A protein surface that mixes exposed hydrophobic side chains with acidic ones poses an awkward problem: a binder has to cover the greasy parts without stranding charges away from water. The site here, on a HicB-like antitoxin, is such a surface, and the binder is a helical miniprotein of 64 residues. Nothing was measured in a lab, so every structure and outcome below is a computed prediction.

Target sequence: MNYTATVTREGDMWLAEVPGLPGAHAYARTLSRLREELTDAVILSADLDDDADVGIEFQLDPKSTNQLIIDAFEVARQRVALRDKECQVVRQTAAVAKKLIADGWSVRDAAGALDVTPGRISQLVKQ

Starting binder: SSGEIWERISREDIAELLKIAETEEEREEVYRLREAHEREPDSMGVALDLTRLYYRLKRKRRAR

Here is the predicted structure of the unmutated complex.
Amino acid sequence: MNYTATVTREGDMWLAEVPGLPGAHAYARTLSRLREELTDAVILSADLDDDADVGIEFQLDPKSTNQLIIDAFEVARQRVALRDKECQVVRQTAAVAKKLIADGWSVRDAAGALDVTPGRISQLVKQ
Amino acid sequence: SSGEIWERISREDIAELLKIAETEEEREEVYRLREAHEREPDSMGVALDLTRLYYRLKRKRRAR
């Protein structure tokens, strides 16, 4: 289960809450502790199994005015978007590589067309 | 602002606590914290106490 949590900095503490889920809020001095505490809070508030796999995406409160925190969260968002795009391109590369080999292309020509190594083509088509 | 956040969280937690409190002792704990909230609505300390009480009661119910 994946949840989006709104995060606010208050003094030397972080506050997180899941909108629309009563009781799902947490407080901690560090973001890693905040994630742990909020995970427990979500399990309790949503009546999930104790061993539920809970994913939490932090989003900074849009009302935040601390520019350094705003900049940090924006850079993190950009890094996640780049990772997601990279994953998408890897999937597309593997799909096209399989089709090229099935159509009779050599590994060397498929590699040249997709701008990867021949070893990478061999790896992708075995998936 | 931060004061508005603590007031809202406290108010929401009080409402949930009143739904799940089962014993007079538990309700008295909620009433004491509600009174503290009414005296100081923006208190982070009261909000934290309410949240901790909520988790303690929720855990108690799950252990049954």

The binder's first helix lies against the target's strands, while its third reaches from those strands to a helix and loop. Each design changes the template, meaning the best binder so far, beginning with the starting sequence.

## Design 1: Position 55

Changing tyrosine 55 to asparagine leaves the ranking about where it was. From the third helix, the tyrosine hydrogen-bonds to the backbone of the target's Gly23 and His25 and rests against Ala41 and Leu44. Asparagine keeps only the Leu44 contact, so the ring appears dispensable. The template keeps its tyrosine.

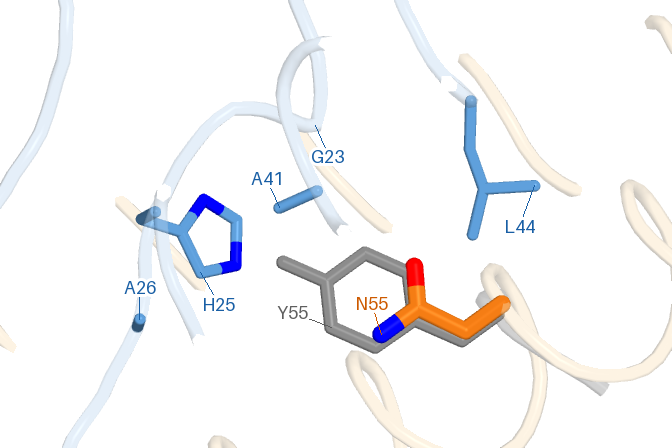
Tyrosine 55 (gray) to asparagine (orange), with the target's Gly23, His25, Ala41 and Leu44 in blue. Throughout, dashed lines are the polar contacts of just the one model drawn; the description keeps to bonds found in a majority of the models.

## Design 2: Position 8

With arginine 8 changed to lysine, the design ranks lower. This first-helix arginine forms a salt bridge with the target's Glu17, whereas the lysine variant cannot be placed reliably. Since the charge is the same, arginine's reach or its forked hydrogen-bonding tip probably matters.

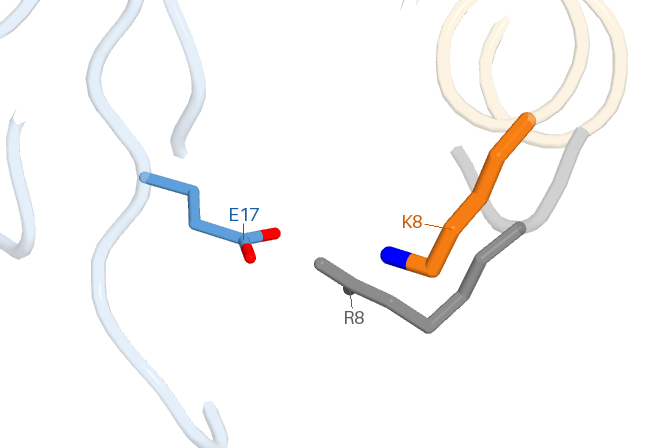
Arginine 8 to lysine, beside the target's Glu17.

## Design 3: Position 55

Changing tyrosine 55 to aspartate is predicted to weaken binding. No dependable arrangement replaces the tyrosine's contacts around the target's His25 and Leu44. Asparagine is nearly the same size and is tolerated, which suggests that negative charge is the trouble, perhaps because the target's Glu37 lies nearby.

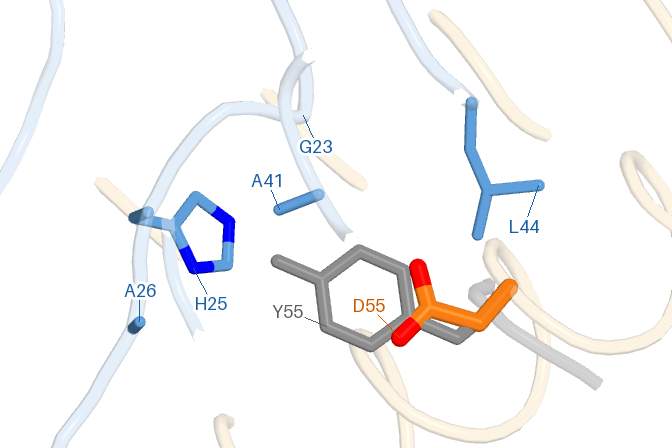
Tyrosine 55 to aspartate, with the target's Gly23, His25, Ala41 and Leu44.

## Design 4: Positions 59 and 62

Two third-helix changes, arginine 59 to alanine and arginine 62 to leucine, together rank far lower. Both arginines lean on the target's Leu44, and Arg62 also hydrogen-bonds to the target's Leu48 backbone and pairs with its Asp50. The variant's position is uncertain. Neither replacement can make those polar bonds, a plausible cause, though the two effects cannot be separated.

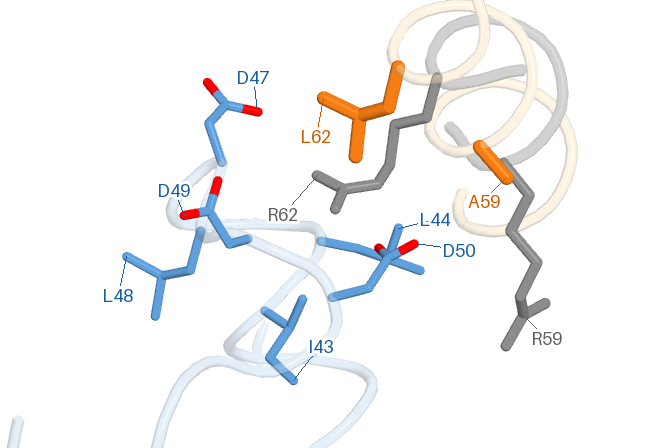
Arginine 59 to alanine and arginine 62 to leucine, near the target's Leu44, Leu48 and Asp50.

## Design 5: Positions 8 and 51

Pairing arginine 8 to serine with threonine 51 to valine greatly weakens predicted binding, and no trustworthy complex emerges. Serine cannot form the salt bridge to the target's Glu17. Thr51, on the third helix, sits against the target's His25 and Tyr27 and hydrogen-bonds to the histidine; valine has its shape but lacks its hydroxyl. Either loss, or both, could be responsible.

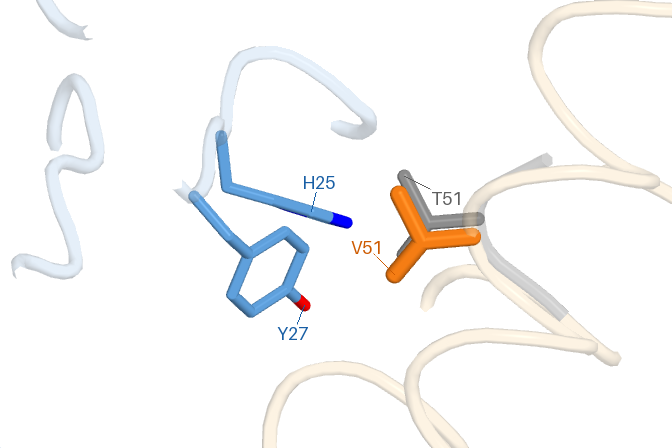
Threonine 51 to valine, with the variant laid onto the earlier design's pose beside the target's His25 and Tyr27.

## Design 6: Position 59

Changing arginine 59 to asparagine makes little difference to the rank and is not kept. Asparagine still touches the target's Leu44, although the binder's Trp6 loses contact with the target's Glu10, and its Thr51 loses the hydrogen bond to His25. Position 59 seems not to need a charge.

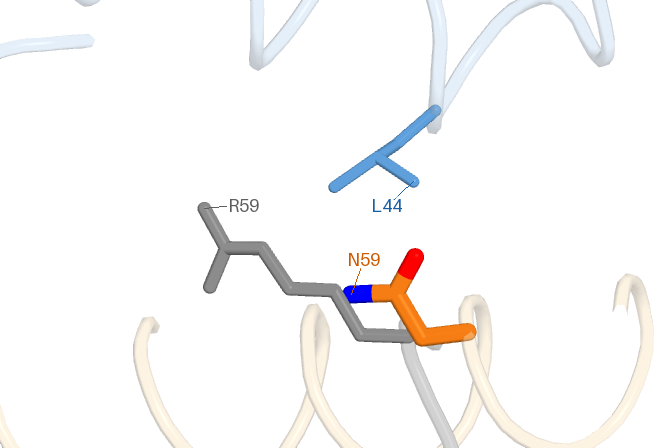
Arginine 59 to asparagine, next to the target's Leu44.

## Design 7: Position 3

A change of glycine 3 to arginine ranks about level with the template, which stays as it is. Neither residue makes lasting contact with the target from this spot on the first helix, so the added charge presumably has no partner.

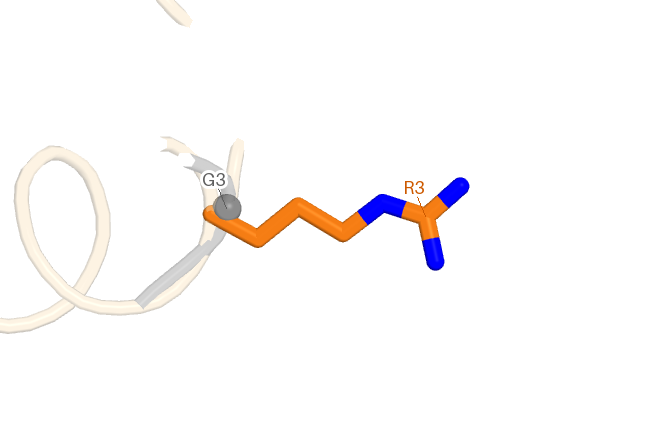
Glycine 3 to arginine, with no target residue close enough to draw.

## Design 8: Position 6

Changing tryptophan 6 to tyrosine sends the design far lower. The tryptophan spreads from the first helix across the target's Glu10, Leu15 and Tyr27, while the tyrosine variant finds no convincing fit. A single ring with a polar hydroxyl probably cannot cover this patch as the broader indole does.

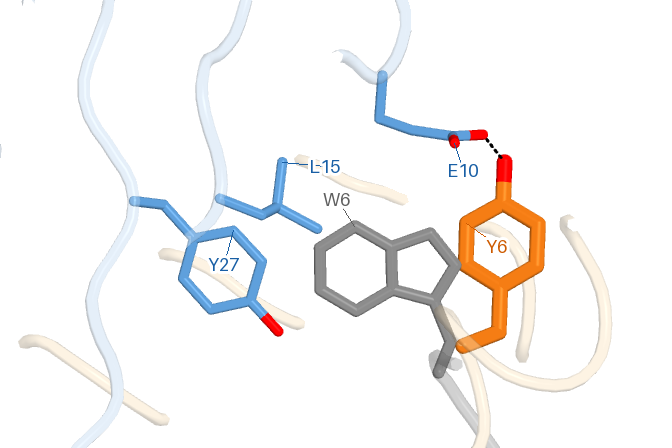
Tryptophan 6 to tyrosine, with the target's Glu10, Leu15 and Tyr27.

## Design 9: Position 2

Predicted binding holds about steady on changing serine 2 to alanine. At the start of the first helix, a hydrogen bond to the target's Glu10 becomes a simple packing contact, and the binder's Met44 now meets the target's Tyr27. The hydrogen bond looks optional, but alanine is not carried forward.

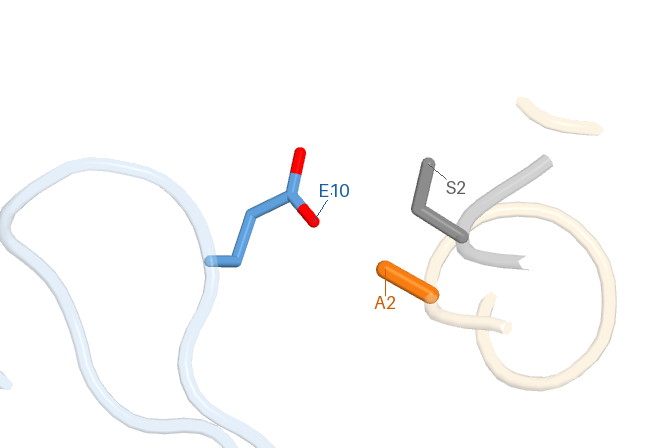
Serine 2 to alanine, beside the target's Glu10.

## Design 10: Positions 55 and 62

Combining tyrosine 55 to glutamate with arginine 62 to alanine ranks far lower and leaves the binder's placement unresolved. An acid replaces the tyrosine that bonds to the target's backbone, and alanine cannot pair with the target's Asp50. Both changes make the binder more negative against an acidic surface, so either may contribute.

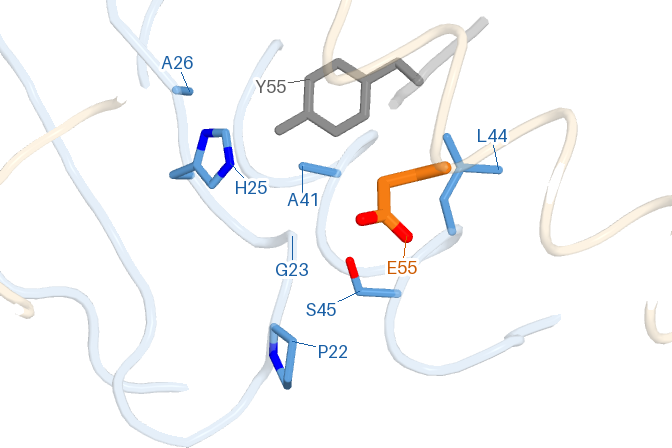
Tyrosine 55 to glutamate, near the target's Gly23, His25, Ala41 and Leu44.

## Design 11: Position 9

Changing isoleucine 9 to lysine is expected to weaken binding. The first-helix isoleucine nestles against the target's Leu15 and His25, and the lysine variant yields no reliable contacts to compare. The likely cost is pushing a charge into a partly hydrophobic, sheltered spot.

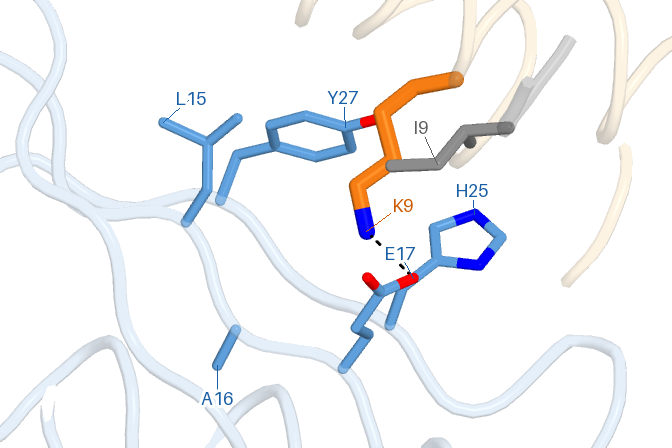
Isoleucine 9 to lysine, with the target's Leu15, Glu17, His25 and Tyr27.

## Design 12: Positions 2 and 55

Together, serine 2 to asparagine and tyrosine 55 to arginine rank higher, and both enter the template. Asn2 keeps the hydrogen bond to the target's Glu10 and also lies against it. Arg55 gives up the target's Gly23 and Ala41, retains the His25 backbone bond and Leu44 contact, and adds a salt bridge to Glu37. A benefit from that bridge would fit the neutral result with asparagine 55 and the poor ones with acids, but Asn2 may share the credit.

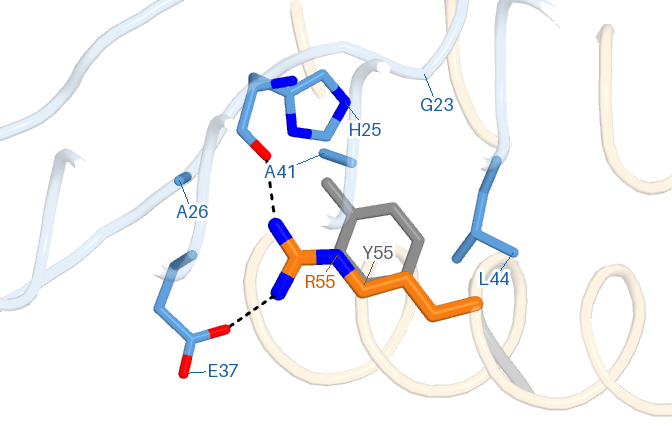
Tyrosine 55 to arginine, with the target's Gly23, His25, Glu37 and Leu44.

## Design 13: Position 62

Changing arginine 62 to lysine is predicted to strengthen binding, making this the new template. Lysine bonds to the target's Leu48 backbone and Asp50 just as arginine does, while the binder's Asn2 loses its hydrogen bond to the target's Glu10. These contacts do not explain the gain.

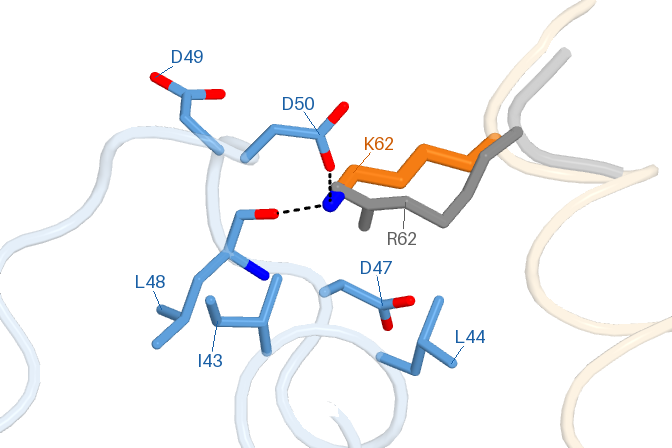
Arginine 62 to lysine, near the target's Leu44, Leu48 and Asp50.

## Design 14: Position 48

Changing the binder's leucine 48 to asparagine has little effect on rank, so leucine stays. On the third helix, packing against the target's Tyr27 turns into a hydrogen bond. Elsewhere, the binder's Ile9 replaces Trp6 against the target's Leu15, and Arg55 loses its bridge to Glu37. The gains and losses may cancel.

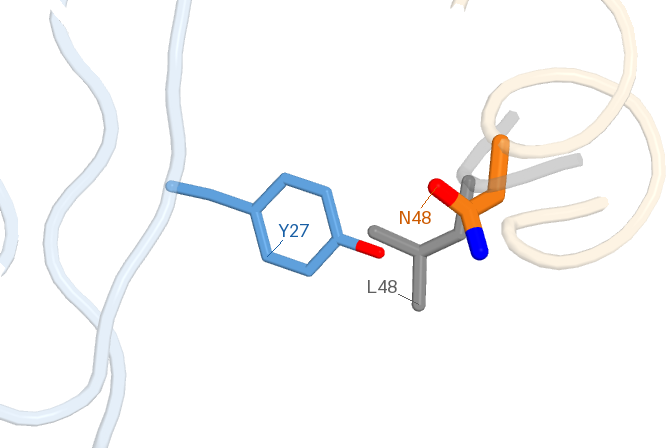
Binder leucine 48 to asparagine, beside the target's Tyr27.

## Design 15: Position 1

With serine 1 changed to histidine, the ranking is essentially unchanged, and the template stands. Either residue only grazes the target's Glu10 from the end of the chain. The binder's Ile9 and Met44 pick up contacts with the target's Leu15 and Tyr27, respectively, to no evident benefit.

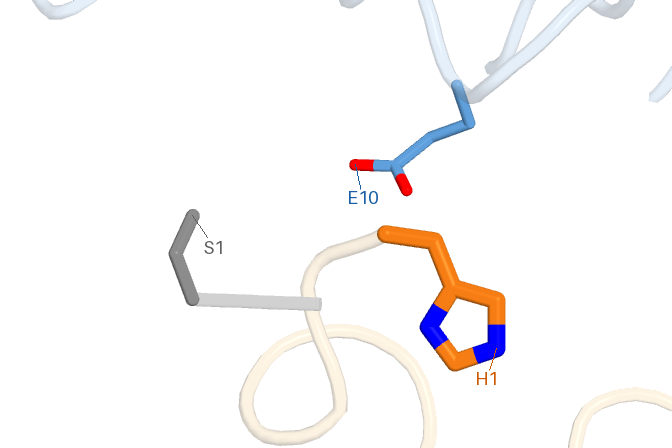
Serine 1 to histidine near the target's Glu10, with the old binder laid onto the new pose.

## Design 16: Position 13

Changing aspartate 13 to leucine ranks far higher and is kept. The first-helix aspartate hydrogen-bonds to the target's His25, whereas leucine lies against it. Around it, the binder gains hydrogen bonds from Thr51 to that histidine and from Arg55 to the target's Gly23 backbone. The binder's Met44 takes over from its Leu48 against the target's Tyr27, and its Glu12 no longer sits close to the like-charged Glu17 of the target.

Leucine probably covers the histidine without the cost of stripping water from a carboxylate, and the surrounding adjustments may add to the gain.

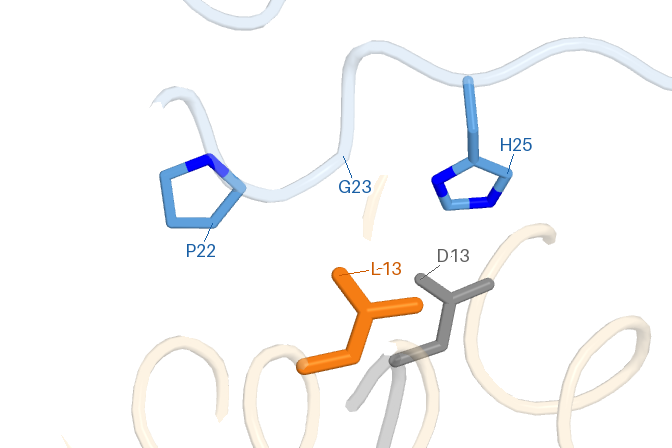
Aspartate 13 to leucine, with the target's Pro22, Gly23 and His25.

## What this target wants

Design 16 is the best overall, ranking far above the start with a confidently predicted interface. It carries serine 2 to asparagine, aspartate 13 to leucine, tyrosine 55 to arginine and arginine 62 to lysine.

Final binder: SNGEIWERISRELIAELLKIAETEEEREEVYRLREAHEREPDSMGVALDLTRLYRRLKRKRKAR

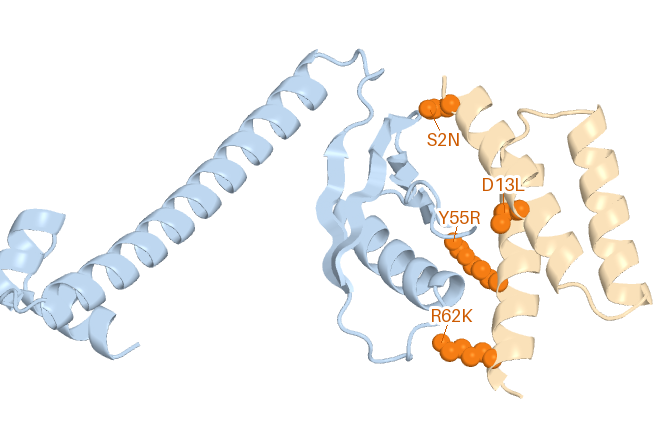
The final complex, with the target in pale blue, the binder in pale orange and side chains that differ from the start as orange spheres.

The predictions favor a hydrophobic face over the target's Leu15, His25 and Tyr27: a broad tryptophan at binder position 6 and aliphatic side chains at 9 and 13. The binder's Thr51 adds a hydrogen bond to His25, though its value is not tested alone.

Around that face, they favor positive charges placed to meet particular acids: arginine at 8 for the target's Glu17, lysine at 62 for Asp50, and probably arginine at 55 for Glu37 and the neighboring backbone. Binder positions 1, 2, 3, 48 and 59 tolerate the single changes tried.

They disfavor a smaller ring at 6, lysine at 8 or 9, and an acid at 13 or 55. Removing the charge at 62 also looks risky, although it is only tried alongside other changes.